# Fitting a helical minibinder to a V-set domain

A binder lying against the strands and loops of an immunoglobulin fold has to cover nonpolar side chains without leaving nearby polar groups buried and unpaired. Here a 64-residue helical minibinder faces that problem on an immunoglobulin V-set domain-containing protein from Pseudocrenilabrinae. Nothing here is assayed: all structures and effects on binding are model predictions.

Target sequence: MYCQCYSILWECILMFSCISVKAGKSISIPCFYHYQYRDHVKYLCKGYFWRSCKYAVKTNEADPSGKYLISDDKKEQIFTVTINHLTNQNTDYWCGLKNTALDNGVYFQLLVTNGKCLFL

Starting binder: EEEEISEEDEERLRRYARVAKRLAKKNEGEDPEAFMKMVVQGIARAYPRKYRRRFRELLEEIEQ

Predicted structure:
């Protein structure tokens, strides 16, 4: 399911499969994983294409800017990524797991509304 | 045909549903249904298809 919009607005202005969030706010995304990955490094990766995405934060290396946060609840097998201070540049991400052979990843997409909190 | 989900997996899906509901509320997004659809799709990639349907049922049943 794509982020489909009206004609000239084929880009995501609308409420389809994308997660809609107001600019300036934060969003937290739960990333569920199988028990076998409990001791693997987890990460958030920014980009549409998994092979070229760039690390935003890892469980073994915090983001010093505070833009990206990650926490790992190994008992519940959930790691949670948080993206602070959202802008319309925060669009495509992967929840990722380091693996010896091939990393595992789950894609998600954000629709950050037009940066203005003046929907008065 | 749907196969039976183990008791351990059932309980884990319940915990996932509670986390998802709590985060949907905390995020205060404009479209909580879209958020839940994304979470459901994450389950579908981590587990066989029968778990996705059960997870949706649990999301409707669970109070936060």
């Amino acid at each position: 399911m794509y982020c489909q919009c009206y004609s000239i607005l084929w880009e995501c202005i609308l409420m389809f499969s994308c997660i809609s969030v107001k600019a300036g706010k934060s969003i937290s995304i739960p990333c569920f994983y199988h028990y076998q990955y409990r001791d693997h490094v987890k990460y958030l990766c920014k980009g549409y294409f998994w092979r070229s995405c760039k690390y935003a934060v890892k469980t073994n290396e915090a983001d010093p800017s505070g833009k990206y946060l990650i926490s790992d609840d190994k008992k519940e097998q959930i790691f949670t990524v948080t993206i602070n201070h959202l802008t319309n540049q925060n669009t495509d991400y992967w929840c990722g797991l380091k693996n010896t052979a091939l990393d595992n990843g789950v894609y998600f997409q954000l629709l950050v509304t037009n940066g203005k909190c003046l929907f008065l | 045909e749907e196969e039976e989900i183990s008791e351990e997996d059932e309980e884990r899906l319940r915990r996932y549903a509670r986390v998802a509901k709590r985060l949907a509320k905390k995020n205060e997004g404009e479209d909580p249904e879209a958020f839940m659809k994304m979470v459901v799709q994450g389950i579908a990639r981590a587990y066989p298809r029968k778990y996705r349907r059960r997870f949706r049922e649990l999301l409707e049943e669970i109070e936060q």

Each round mutates the current lead, initially the starting binder, and mutations carry forward only when they produce a new lead.

## Helix 1, the connecting loop and the start of helix 2

Round 1, E30L, is neutral in silico. The binder's Glu30 hydrogen-bonds to target Ser20 and rests against target Lys22, whereas leucine contacts target Ile19. Nonpolar contact may roughly repay the lost polar bonds. The current lead keeps glutamate.

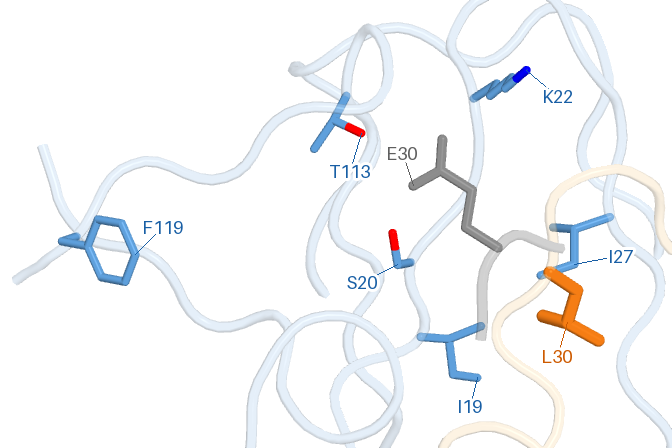
E30L, with the old side chain gray, the new one orange, and target residues including Ile19, Ser20 and Lys22 blue. Dashes in these pictures mark polar contacts in a single prediction; the text follows the consensus of the predictions, so the two can differ.

In round 2, R12Q/G29R is predicted to impair binding. The binder's Arg12 hydrogen-bonds to target Gln77, and its Gly29 grazes target Ser20. The variant cannot be placed reliably, and either the shorter side chain at 12 or the loss of a flexible glycine could be responsible.

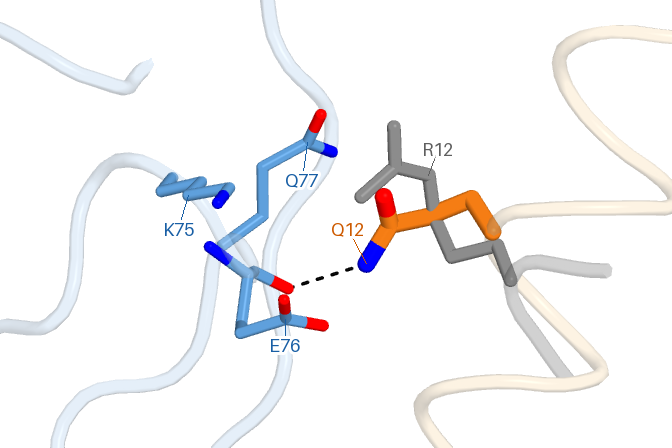
R12Q beside target Lys75, Glu76 and Gln77.

The calculation disfavors F35L in round 3. The binder's Phe35, on helix 2, covers target Ile19, Ile29 and Pro30. Leucine yields no dependable pose, perhaps because it lacks the ring's broad surface.

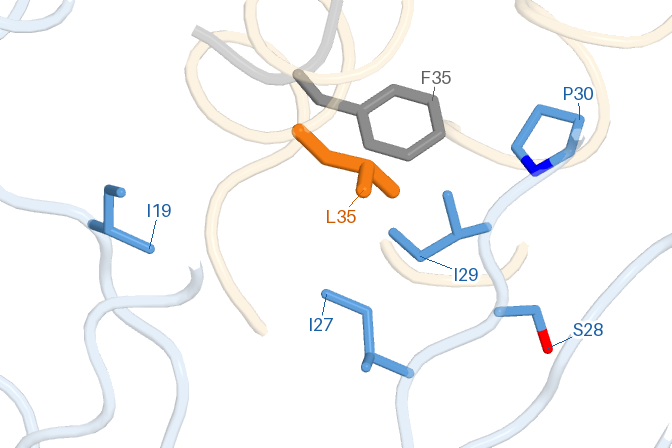
F35L with target Ile19, Ile29 and Pro30.

Round 4, R12Y, underperforms in silico. The binder's placement becomes uncertain. A stiff, neutral ring may be a poor substitute for the flexible, charged arginine that reaches target Gln77 beside the acidic target Glu76.

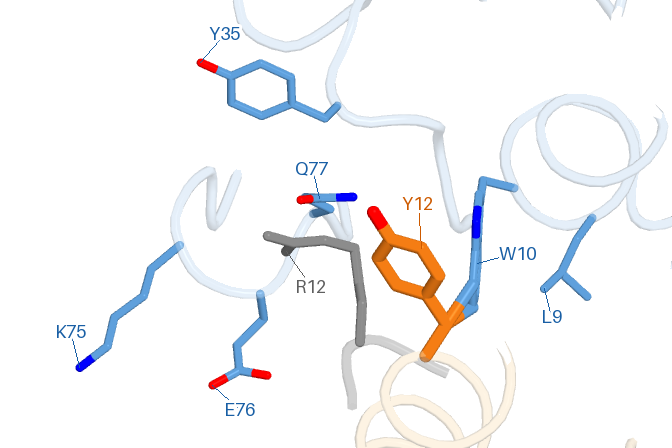
R12Y near target Tyr35, Glu76 and Gln77.

R12Q/N27Q, in round 5, is disfavored by the calculation. The binder's Asn27 lies against target Ile27 and hydrogen-bonds to the backbone of target Ser28. Glutamine may overshoot that bond, but the variant also removes Arg12 and has no trustworthy pose, so the cause stays open.

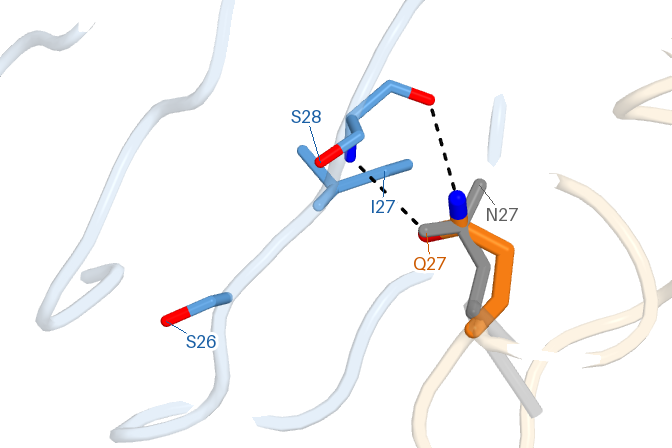
N27Q alongside target Ser26, Ile27 and Ser28.

## Helix 2 and its flanking loops

Round 6, G42T, is predicted to improve binding and becomes the current lead. The binder's Gly42 hardly reaches target Val106, while threonine sits against both Val106 and Cys31 of the target. A small branched side chain plausibly fills space that glycine leaves empty. The binder's Tyr16 also gains a hydrogen bond to the backbone of target Glu76.

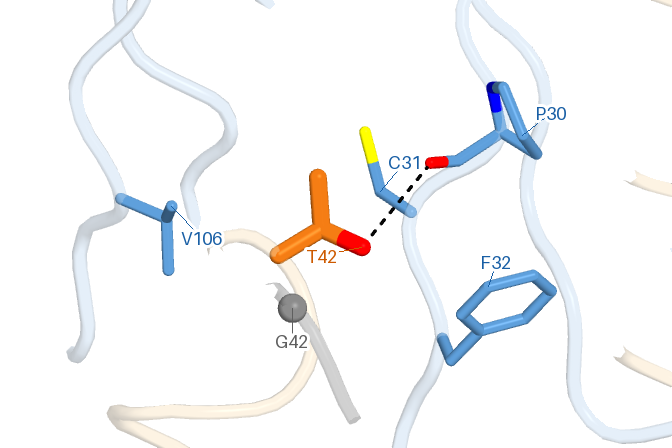
G42T among target Cys31, Phe32 and Val106.

In round 7, E30Q/Y47N underperforms badly in silico. The binder's Glu30 now only skims the target, but its Tyr47 lies against target Tyr33 and His34 and bonds to the former's backbone. Losing that ring is the likelier cause, though the mutations are not separated and the variant's pose is unresolved.

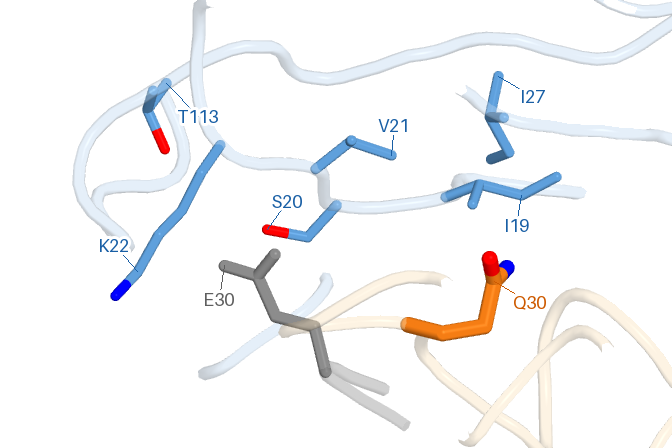
E30Q near target Ser20, Lys22 and Thr113.

The calculation strongly disfavors round 8, M38K/Q41D. The binder's Met38 nestles against target Ser17, Ile19, Ile29 and Phe108, while its Gln41 brushes target Phe16 and Val106. No reliable complex emerges, probably because charges are costly to strip of water on such a nonpolar surface.

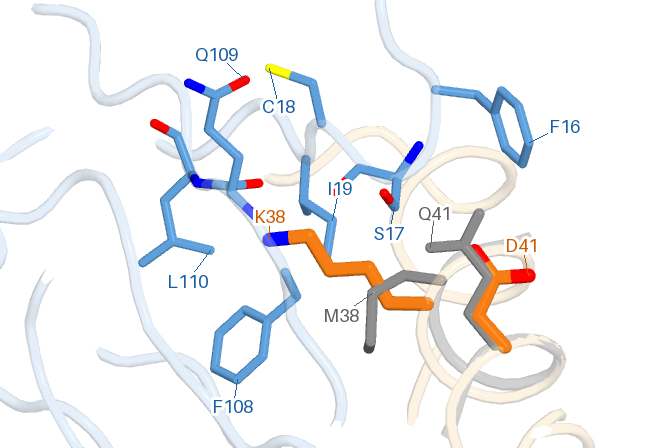
M38K/Q41D laid onto the earlier design's pose, with target Phe16, Ile19 and Phe108.

D31N outperforms the current lead in silico in round 9 and is kept. The binder's Asp31 has no lasting partner, whereas asparagine hydrogen-bonds to the backbone of target Phe16 and Cys18 and touches target Phe119. Unlike a carboxylate, an amide can donate to backbone carbonyls, which may explain the gain. The binder's Glu30 also meets target Phe119, and its Ala34 meets target Ser17 and Ile19.

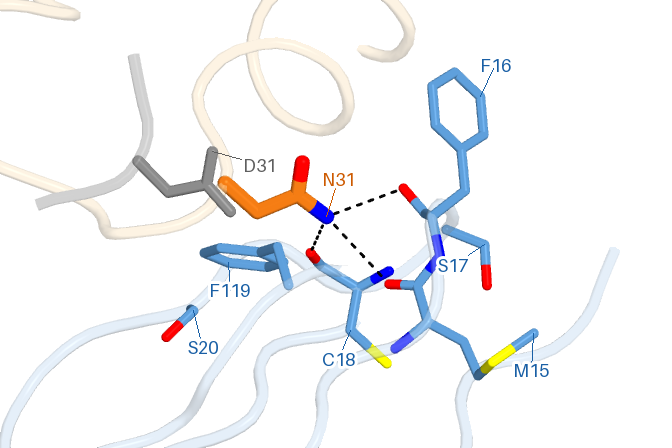
D31N with target Phe16, Cys18 and Phe119.

Round 10, F35Y/I43W, is predicted to impair binding severely. The binder's Phe35 contacts target Ile29 and Pro30, and its Ile43 contacts target Phe32. A buried hydroxyl or an oversized indole could disrupt this patch, but the model offers no credible pose to examine.

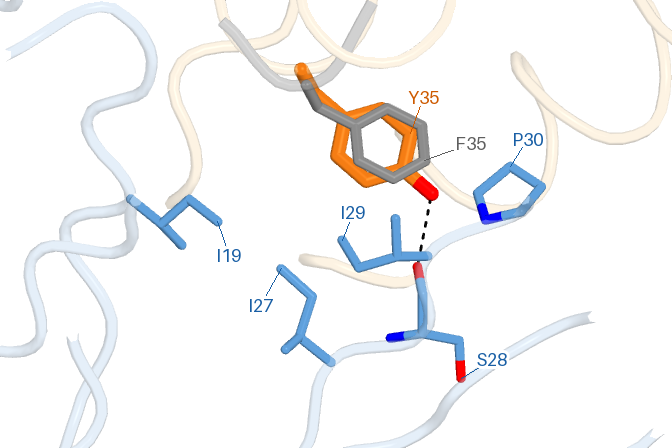
F35Y beside target Ile19, Ile29 and Pro30.

In round 11, N31S is disfavored by the calculation. Serine bonds to the backbone of target Ser20 in place of target Phe16 and Cys18, and binder positions 30 and 31 both lose target Phe119. The shorter side chain seems unable to match asparagine's reach.

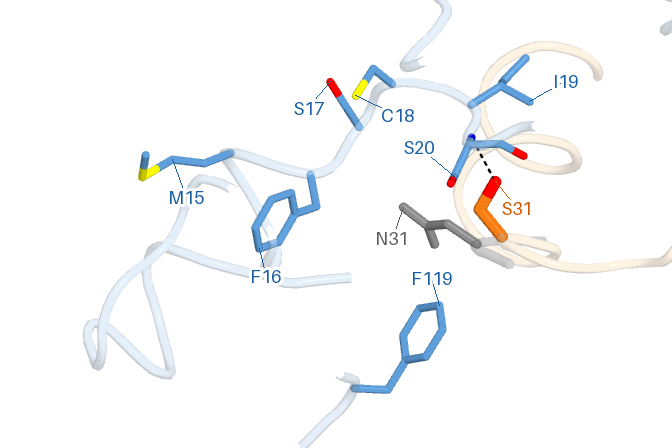
N31S near target Phe16, Cys18, Ser20 and Phe119.

## Along the target strand from Ile27 to Phe32

L23V/F55I, round 12, underperforms by a wide margin in silico. The binder's Leu23 rests on target Pro30, and its Phe55, on helix 3, on target Phe32. Both replacements are smaller and β-branched, so either might loosen the packing or destabilize a helix. The variant's position is uncertain.

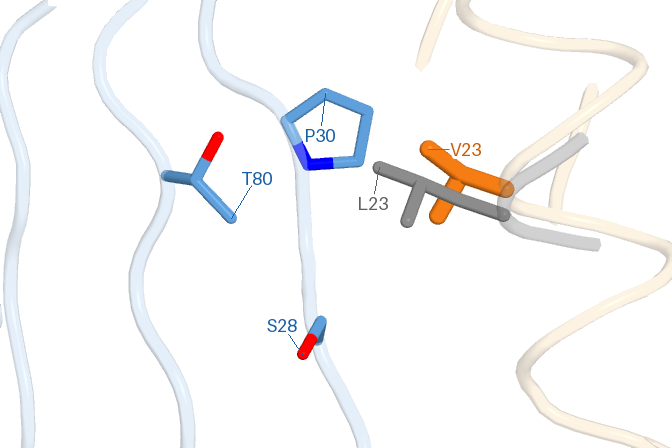
L23V with target Ser28, Pro30 and Thr80.

Round 13, N27D, is strongly disfavored by the calculation. Aspartate keeps both the contact with target Ile27 and the bond to the backbone of target Ser28. Elsewhere, helix 1 gains contacts with target Lys75 and Glu76, while the binder's loop loses target Phe119. These changes do not readily explain so large a drop; partly burying a charge might.

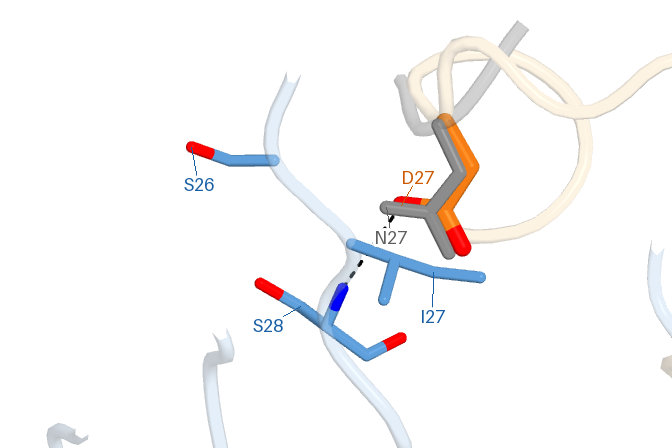
N27D beside target Ser26, Ile27 and Ser28.

In round 14, V39A/A46T is predicted to improve binding, and both mutations carry forward. The binder's Val39 contacts target Pro30 and Phe32, whereas alanine scarcely reaches the latter. At 46, threonine trades alanine's contact with target Tyr33 for one with target Tyr37 and a bond to the backbone of target His34. The binder's Arg12 gains bonds to the backbone of target Lys75 and Glu76. The gain could come from the threonine, from room made by the alanine, or from both.

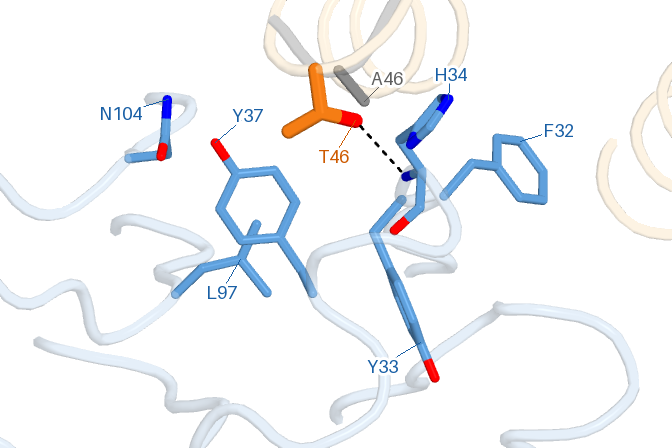
A46T among target Tyr33, His34 and Tyr37.

A large predicted loss of binding follows R12Q/N27V in round 15. The binder's Gln12 still bonds to the backbone of target Glu76 but gives up target Lys75 and Gln77. Its Val27, with no polar side chain, holds neither target Ile27 nor Ser28, and its Arg15 and Tyr16 lose contacts with target Glu76. Helix 1 appears to loosen at both ends.

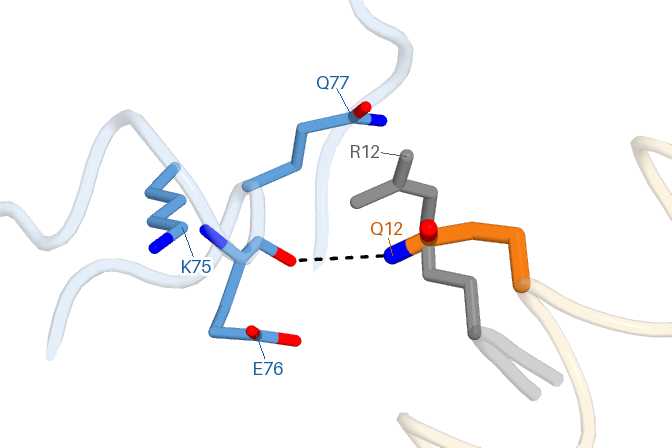
R12Q facing target Lys75, Glu76 and Gln77.

## Around target Cys18, Ile19 and Ser20

Round 16, N31D/M38F, greatly underperforms in silico. Aspartate loses asparagine's bond to the backbone of target Cys18. Phenylalanine keeps methionine's contacts with target Ile29 and Phe108 and adds target Ser17, Cys18 and Ile19, but the binder shifts, pulling its Arg12 off target Lys75, Glu76 and Gln77. More local contact need not mean a better overall fit.

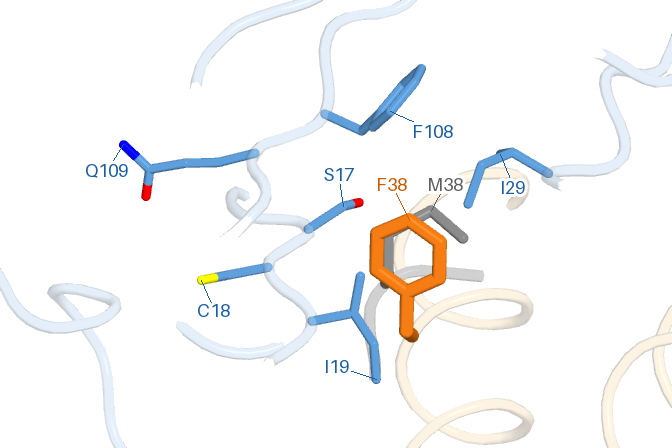
M38F with target Ile19, Ile29 and Phe108, the old binder laid onto the new pose.

The calculation favors G29V/E30N in round 17, making it the current lead. Both original residues only skirt the target. Valine now leans on target Ile19, while Asn30 of the binder hydrogen-bonds to target Ser20, including backbone to backbone. The binder's Arg45 backbone also bonds to target Asn104. Together the mutations seem to seat the loop along the target strand.

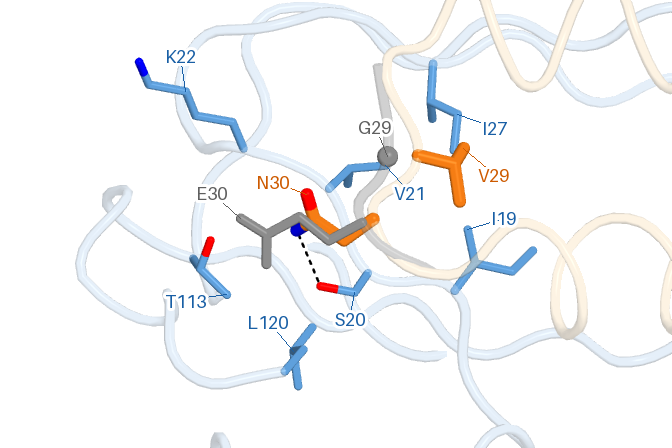
G29V/E30N alongside target Ile19, Ser20 and Lys22.

Round 18, N30E/Q41M, leaves predicted binding about the same and is not kept. Glutamate preserves asparagine's bonds to target Ser20, and methionine, like glutamine, only grazes target Val106. This suggests that backbone placement matters more than side-chain identity at binder position 30.

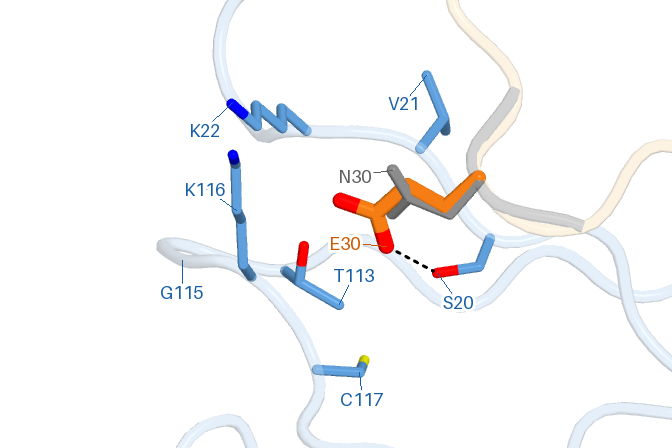
N30E near target Ser20, Val21 and Lys22.

## The whole interface

The best design comes from round 17. It carries G29V/E30N/D31N/V39A/G42T/A46T, far outperforms the start in silico, and has a confidently predicted interface.

Final binder: EEEEISEEDEERLRRYARVAKRLAKKNEVNNPEAFMKMAVQTIARTYPRKYRRRFRELLEEIEQ

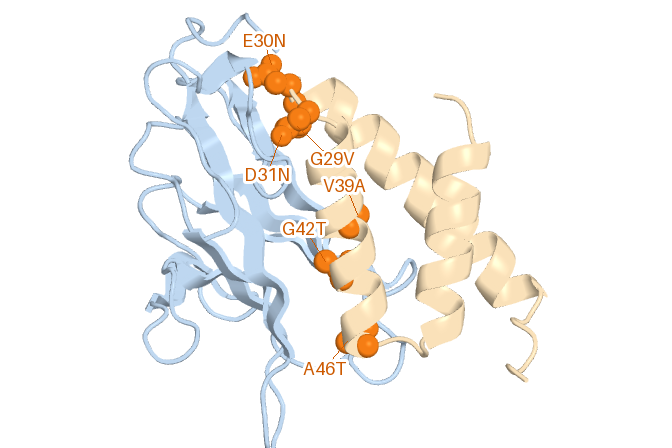
The final complex, target pale blue and binder pale orange, with side chains that differ from the start as orange spheres.

The predictions favor a closely fitted nonpolar center. The binder's Phe35 and Met38 cover target Ile19 and Ile29, its Leu23 meets target Pro30, and its Tyr16, Ile43 and Phe55 surround target Phe32. Threonine is preferred to glycine at binder position 42, and alanine is accommodated at 39.

Around that center, they favor hydrogen bonds to the target's backbone, from arginine at binder position 12, neutral asparagines at 27 and 31, and tyrosine at 47. The binder's Thr46 and nonpolar Val29 also fit, though each arrives with a second mutation, and its position 30 accepts several side chains.

The clearest things to avoid in the binder are aspartate at 27 or 31, serine at 31, tyrosine at 12 and leucine at 35. Paired mutations argue, less specifically, against adding charge or bulk to the nonpolar face of helix 2, or shortening binder residues 12, 23, 47 and 55.